# A nanobody against an Amycolatopsis anti-sigma factor antagonist

The starting design is a 118-residue nanobody (VHH) modelled against an anti-sigma factor antagonist from Amycolatopsis, whose sequence here may cover just one domain.

Target: MTVAVERLGRTVVLVVDGDVDLSTAPELHRAIESALDAGPRRLVVDLTLVRFLNSAGLEVLLAARRRAGQDTDLRLVATTRAVWRPLQVTRLHEELVIHASLPAAIAAPSSTGDEAATGG

Starting nanobody: QVKLEESGGGLVQAGGSLRLSCAASGRTSSIDIMGWFRQTPGKERELVAAIGVSDGNTHYADSVKGRFTISRDNAKSTVYLQMNSLKPEDTAVYYCAALLDPDLPWYWGPGTQVTVSS

Numbering runs sequentially along each chain, without an antibody scheme. The nanobody's CDR1 and CDR2 meet the target's R7 to R10, where a strand runs into a loop. Its CDR3 reaches the target's R10, R41 and R42, while framework residues F37 and L47, with H59 and W106, lie against the target helix bearing L102, P103, I106 and A107.

All structures and binding changes here are computed from a model's assessment of each variant's interface, and none is measured. Each trial makes one mutation in the template, the best nanobody so far.

## Trial 1: G52L

G52L, in CDR2, gives a large predicted loss. The glycine only grazes the target's L8 and G9, and with leucine the model finds no reliable binding arrangement. Glycine probably allows a close approach that leaves no room for a branched side chain.

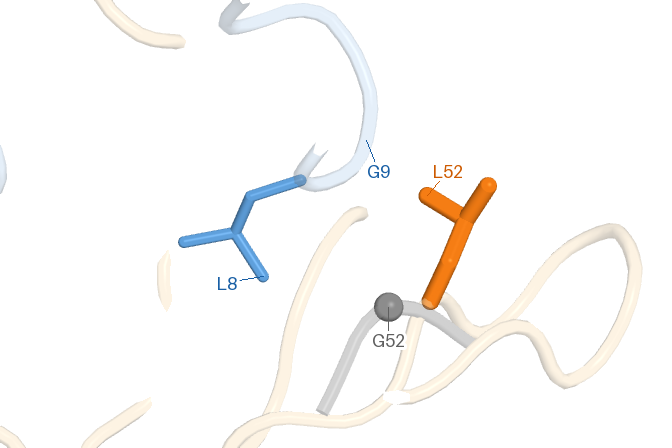
G52L beside the target's L8 and G9, with the old side chain gray, the new one orange and target residues blue. Dashes in these pictures mark polar contacts in a single prediction; only those that persist from model to model count as bonds in the text.

## Trial 2: D32R

The CDR1 mutation D32R comes out far behind in the prediction. Aspartate rests against the target's G9 and R10 and hydrogen-bonds to the R10 backbone, whereas the arginine variant cannot be placed with confidence. A long, positive side chain plausibly conflicts with this arginine-bearing loop.

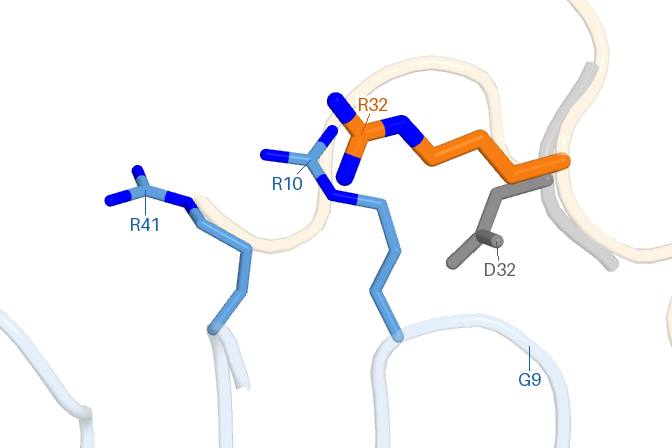
D32R laid onto the earlier design's pose, with the target's G9, R10 and R41.

## Trial 3: D55Y

D55Y brings a predicted loss. In CDR2, aspartate hydrogen-bonds to the backbone of the target's G9, while tyrosine lies against the target's R7 instead. The nanobody's N57 also loses its bond to the R7 backbone. The ring's new contact seems a poor exchange for these hydrogen bonds.

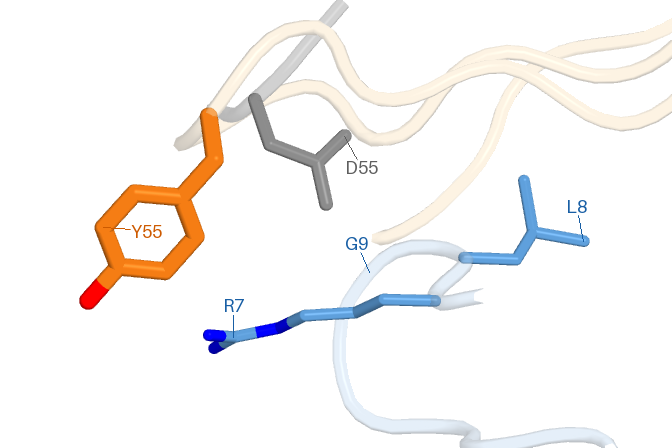
D55Y with the target's R7, L8 and G9.

## Trial 4: H59Y

With H59Y, also in CDR2, the design comes out ahead in the prediction. Histidine contacts the target's L102 and I106, and tyrosine keeps both while adding P103. The larger ring probably covers this nonpolar helix face better. Elsewhere, the nanobody's W108 picks up a contact with the target's A117. This variant becomes the template.

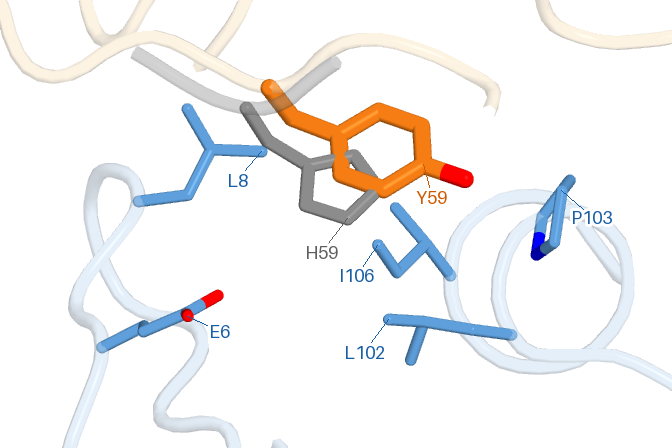
H59Y among the target's E6, L8, L102, P103 and I106.

## Trial 5: A50Y

A large predicted loss follows A50Y in CDR2. Alanine's methyl group sits against the target's L8, but tyrosine leaves the binding arrangement uncertain. The space beside L8 is probably too tight for an aromatic ring.

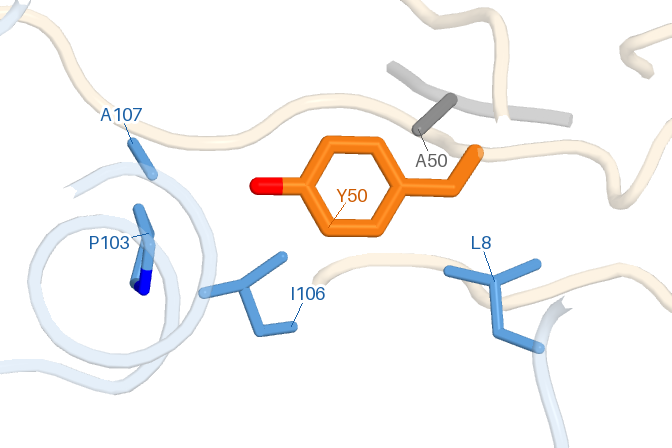
A50Y with the target's L8, P103, I106 and A107.

## Trial 6: I33R

I33R puts the design far behind in the prediction. This CDR1 isoleucine makes a hydrophobic contact with the target's L8, and the arginine variant has no dependable placement. A charged group is likely a poor partner for leucine, especially with the target's R10 nearby.

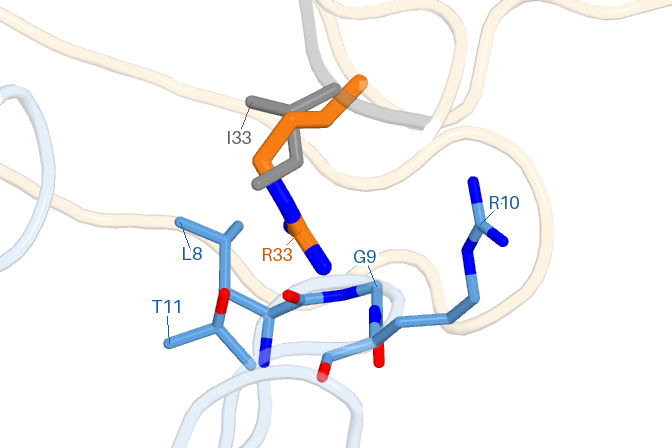
I33R laid onto the earlier design's pose, with the target's L8, G9, R10 and T11.

## Trial 7: L104F

L104F, in CDR3, leaves the prediction about level. Leucine has no consistent target contact, while phenylalanine reaches the target's R42 and S110, and the nanobody's D32 gains a salt bridge to R42. However, D32 loses contact with G9, and the nanobody's P102 loses its packing against R41 and its backbone hydrogen bond to R42. The changes appear to cancel, and the template keeps leucine.

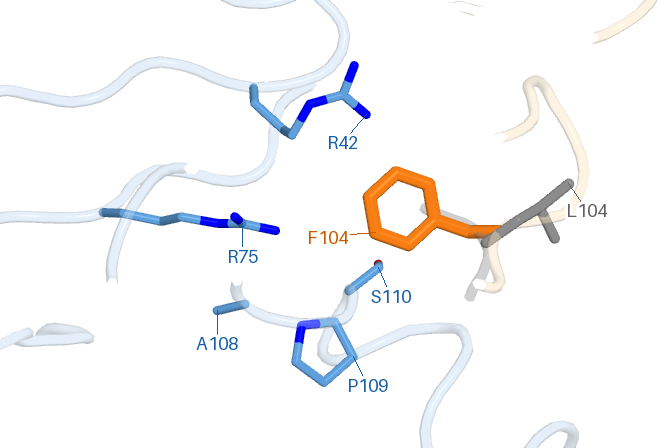
L104F with the target's R42, R75, A108, P109 and S110.

## Trial 8: D55E

The prediction is essentially unchanged by D55E. Glutamate makes the same hydrogen bond to the target's G9 backbone as aspartate, although the nanobody's W108 loses its A117 contact. This CDR2 position seems to accept either length of carboxylate side chain. Aspartate stays.

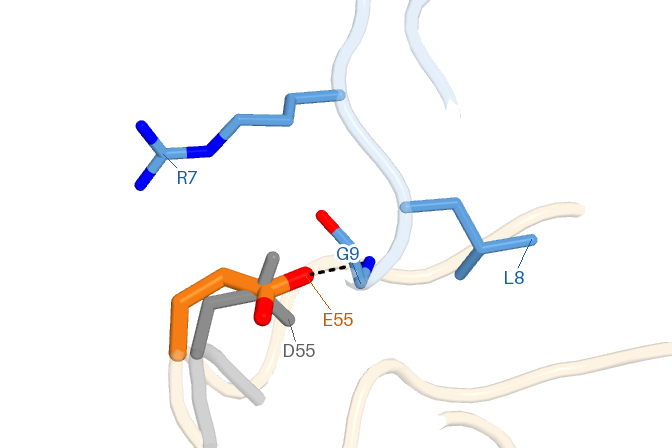
D55E with the target's R7, L8 and G9.

## Trial 9: D55H

D55H comes out behind in the prediction. Histidine gives up the bond to the target's G9 and only brushes R7. The nanobody also loses the bond from N57 to the R7 backbone and the W108 contact with A117. Tyrosine broke the same hydrogen bonds and glutamate kept them, which suggests that a carboxylate helps hold CDR2 along this segment.

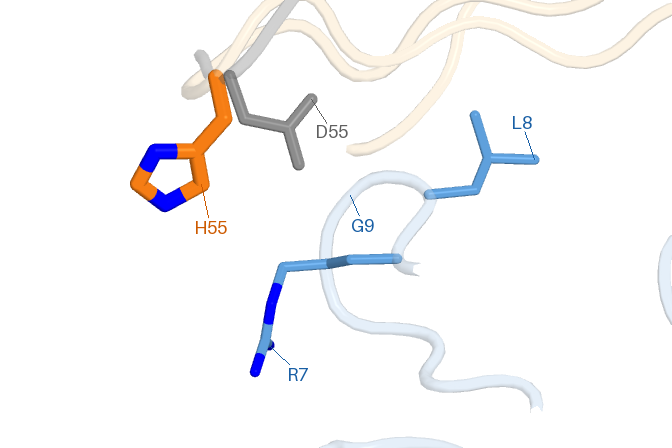
D55H with the target's R7, L8 and G9.

## Trial 10: D103S

D103S, in CDR3, yields a predicted gain. Aspartate forms a salt bridge with the target's R41 and a backbone hydrogen bond with S110, but it also lies close to the target's negatively charged D73. Serine just skims R41 and S110. Relief from charge repulsion may outweigh the lost bonds, particularly since the nanobody's D101 still pairs with R41. The template now carries Y59 and S103.

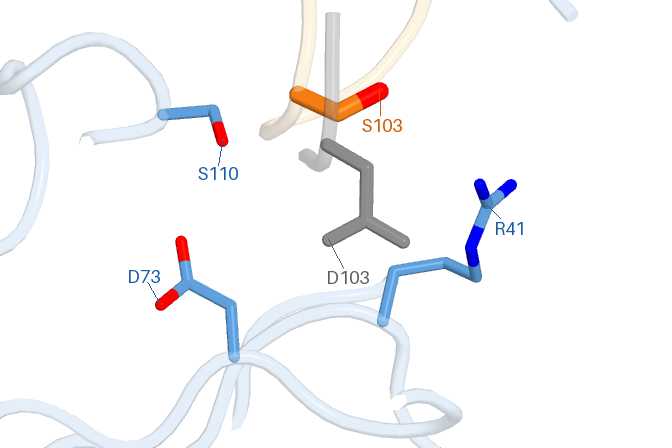
D103S with the target's R41, D73 and S110.

## Trial 11: I51Y

I51Y makes no appreciable difference to the prediction. Isoleucine and tyrosine alike have only a glancing contact with the target's L8, so this CDR2 side chain probably contributes little to recognition. The mutation is not carried forward.

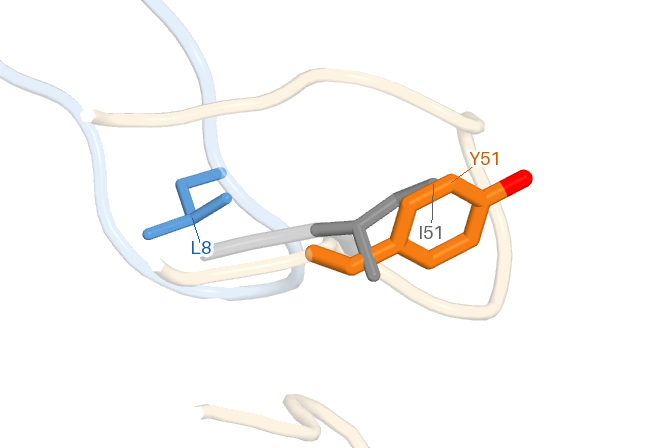
I51Y near the target's L8.

## Trial 12: D101T

For D101T the predicted loss is large. This CDR3 aspartate forms salt bridges with the target's R10 and R41, whereas threonine scarcely reaches R10. The nanobody shifts on the target, and its P102 loses both packing and a backbone hydrogen bond with R42. A charge shared between two arginines appears to anchor the loop.

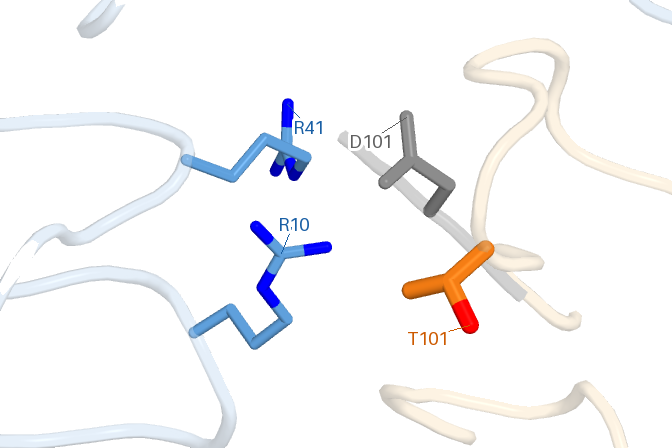
D101T with the target's R10 and R41.

## Trial 13: P102V

The CDR3 mutation P102V comes out ahead in the prediction. Both residues pack against the target's R41 and R42, but proline's backbone hydrogen bond to R42 gives way to backbone hydrogen bonding between valine and the target's S110. Unlike proline, valine has a backbone NH and more conformational freedom, which may let the loop settle better. V102 joins the template.

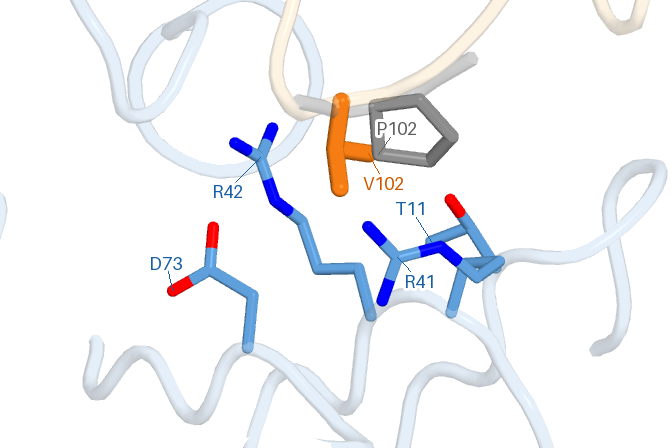
P102V with the target's T11, R41, R42 and D73.

## Trial 14: P105I

P105I results in a large predicted loss. Neither residue holds a lasting target contact at this CDR3 position, so the effect is probably indirect. The nanobody's L104 gains contacts with the target's R41 and R42, and V102 trades its packing against R41 for a backbone hydrogen bond. Meanwhile D101 loses its R41 salt bridge and A50 leaves the target's L8. Proline's rigidity may keep the loop in shape.

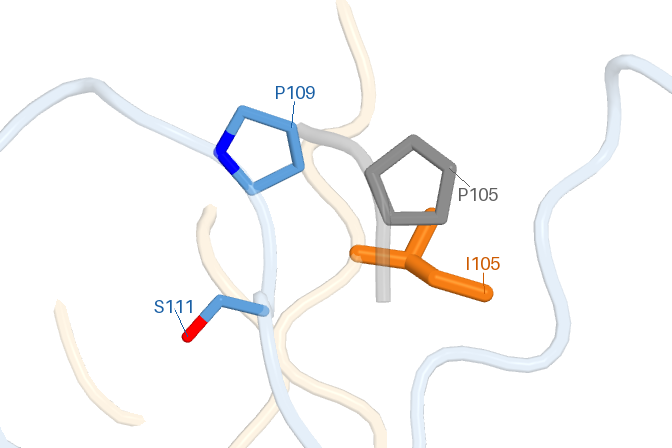
P105I with the target's P109 and S111.

## Trial 15: L100V

With L100V, the design draws about even with the template in the prediction. Both residues make a backbone hydrogen bond with the target's R10, so shortening this CDR3 side chain seems to matter little. Leucine is retained.

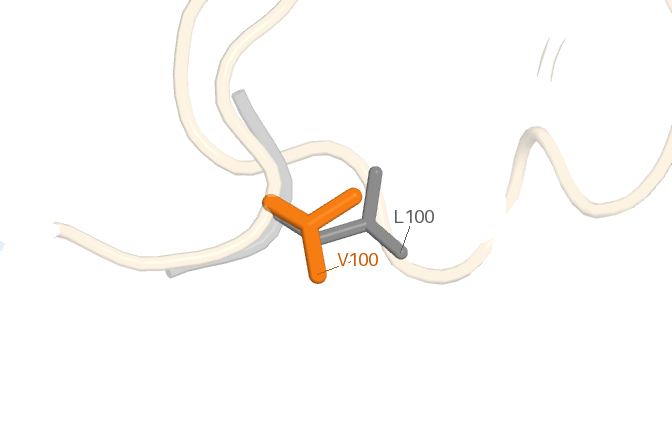
L100V, with no target residue close enough to be drawn.

## Trial 16: D32K

D32K falls far behind in the prediction. In the current template, this CDR1 aspartate packs against the target's R10, hydrogen-bonds to its backbone and forms a salt bridge with it. Lysine, like arginine earlier, yields no trustworthy arrangement. Both results suggest that positive charge is unwelcome beside R10.

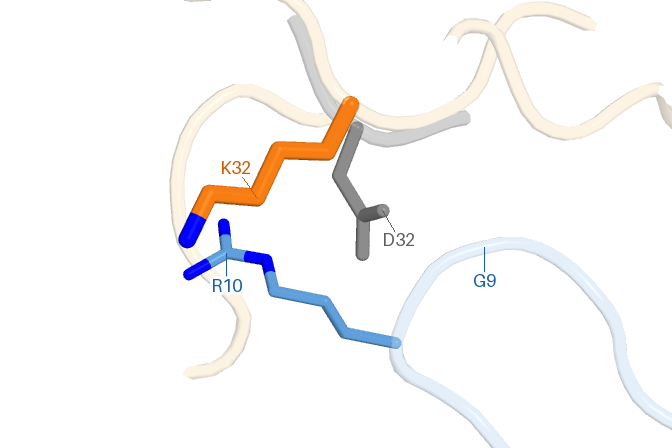
D32K laid onto the earlier design's pose, with the target's G9 and R10.

## Trial 17: L104P

L104P leads to a large predicted loss. Leucine has no regular partner on the target, and proline only grazes the target's P109 and S110. The nanobody shifts, and although its D101 gains a backbone hydrogen bond with R41, its V102 loses packing against R41 and R42 and a backbone bond to S110. Since phenylalanine was tolerated here, proline's constraint on the CDR3 backbone is the likely cause.

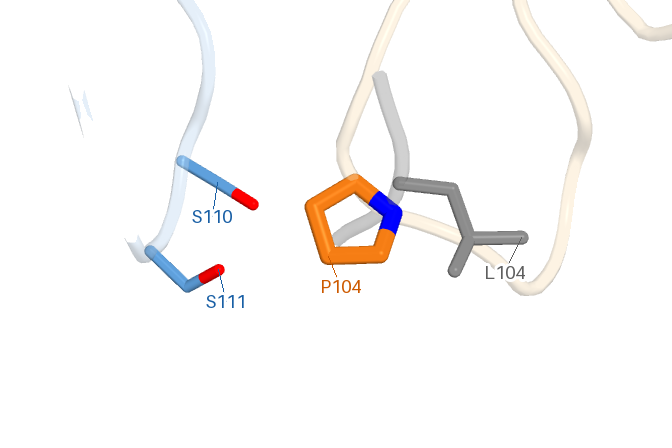
L104P with the target's S110 and S111.

## Trial 18: A50H

The prediction places A50H far behind the template. Alanine fits against the target's L8, while the histidine variant settles into no convincing position. Histidine is smaller than the tyrosine tried earlier, yet it too seems to exceed the room at this CDR2 site.

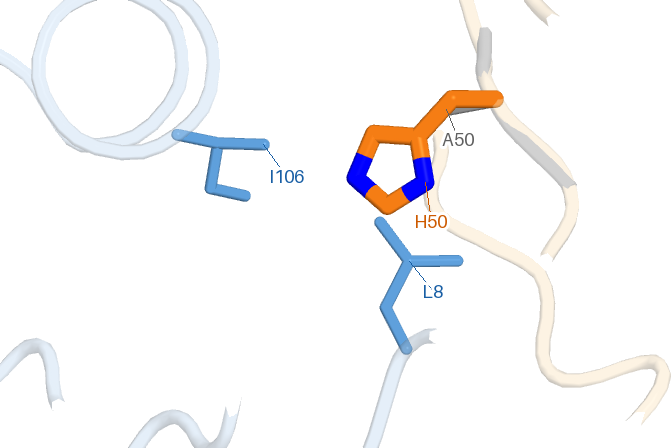
A50H laid onto the earlier design's pose, with the target's L8 and I106.

## Trial 19: Y59K

Y59K produces neither a clear predicted gain nor a loss. Lysine keeps tyrosine's contacts with the target's L102 and I106, gives up P103, and reaches L8 and E6, forming a salt bridge with the latter. The nanobody's A50 loses its L8 contact. The new charge pair may offset the lost packing, and the template keeps tyrosine in CDR2.

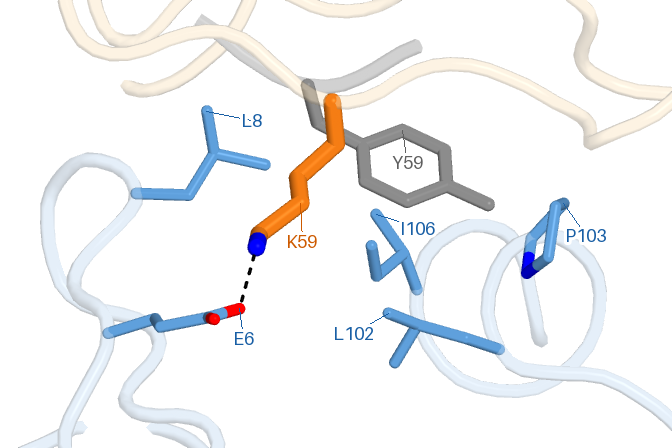
Y59K among the target's E6, L8, L102, P103 and I106.

## The resulting design

The best design carries H59Y, P102V and D103S. It comes out far ahead of the start in predicted binding, and its interface is modelled with confidence.

Final nanobody: QVKLEESGGGLVQAGGSLRLSCAASGRTSSIDIMGWFRQTPGKERELVAAIGVSDGNTYYADSVKGRFTISRDNAKSTVYLQMNSLKPEDTAVYYCAALLDVSLPWYWGPGTQVTVSS

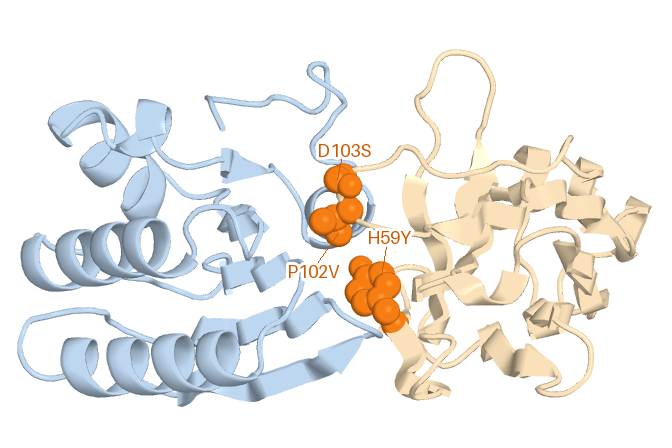
The whole final complex, with the target pale blue, the nanobody pale orange and the side chains that differ from the start as orange spheres.

## What this target wants from a binder

The predictions favor acidic side chains at the nanobody's positions 32 and 101, facing the target's R10 and R41, and disfavor positive charge at 32. Charge needs careful placement, however: at 103, near the target's D73, neutral serine is preferred to aspartate.

Around the target's L8, the predictions favor a close fit from the nanobody's small A50 and G52 and nonpolar I33. Rings at 50, leucine at 52 and arginine at 33 are all disfavored. Position 55 does best with aspartate or glutamate bonding to the target's G9 backbone, which also preserves the bond from the nanobody's N57 to the target's R7.

Against the target helix, tyrosine at 59 is favored over histidine, and lysine does about as well as tyrosine. The nanobody's F37, L47 and W106 also cover this helix, though they were not varied.

In CDR3, the predictions favor valine at 102, packed against the target's R41 and R42 and bonded to S110, with proline kept at 105 and avoided at 104. Even positions with little direct contact appear to matter when they shape the loop that carries the interface.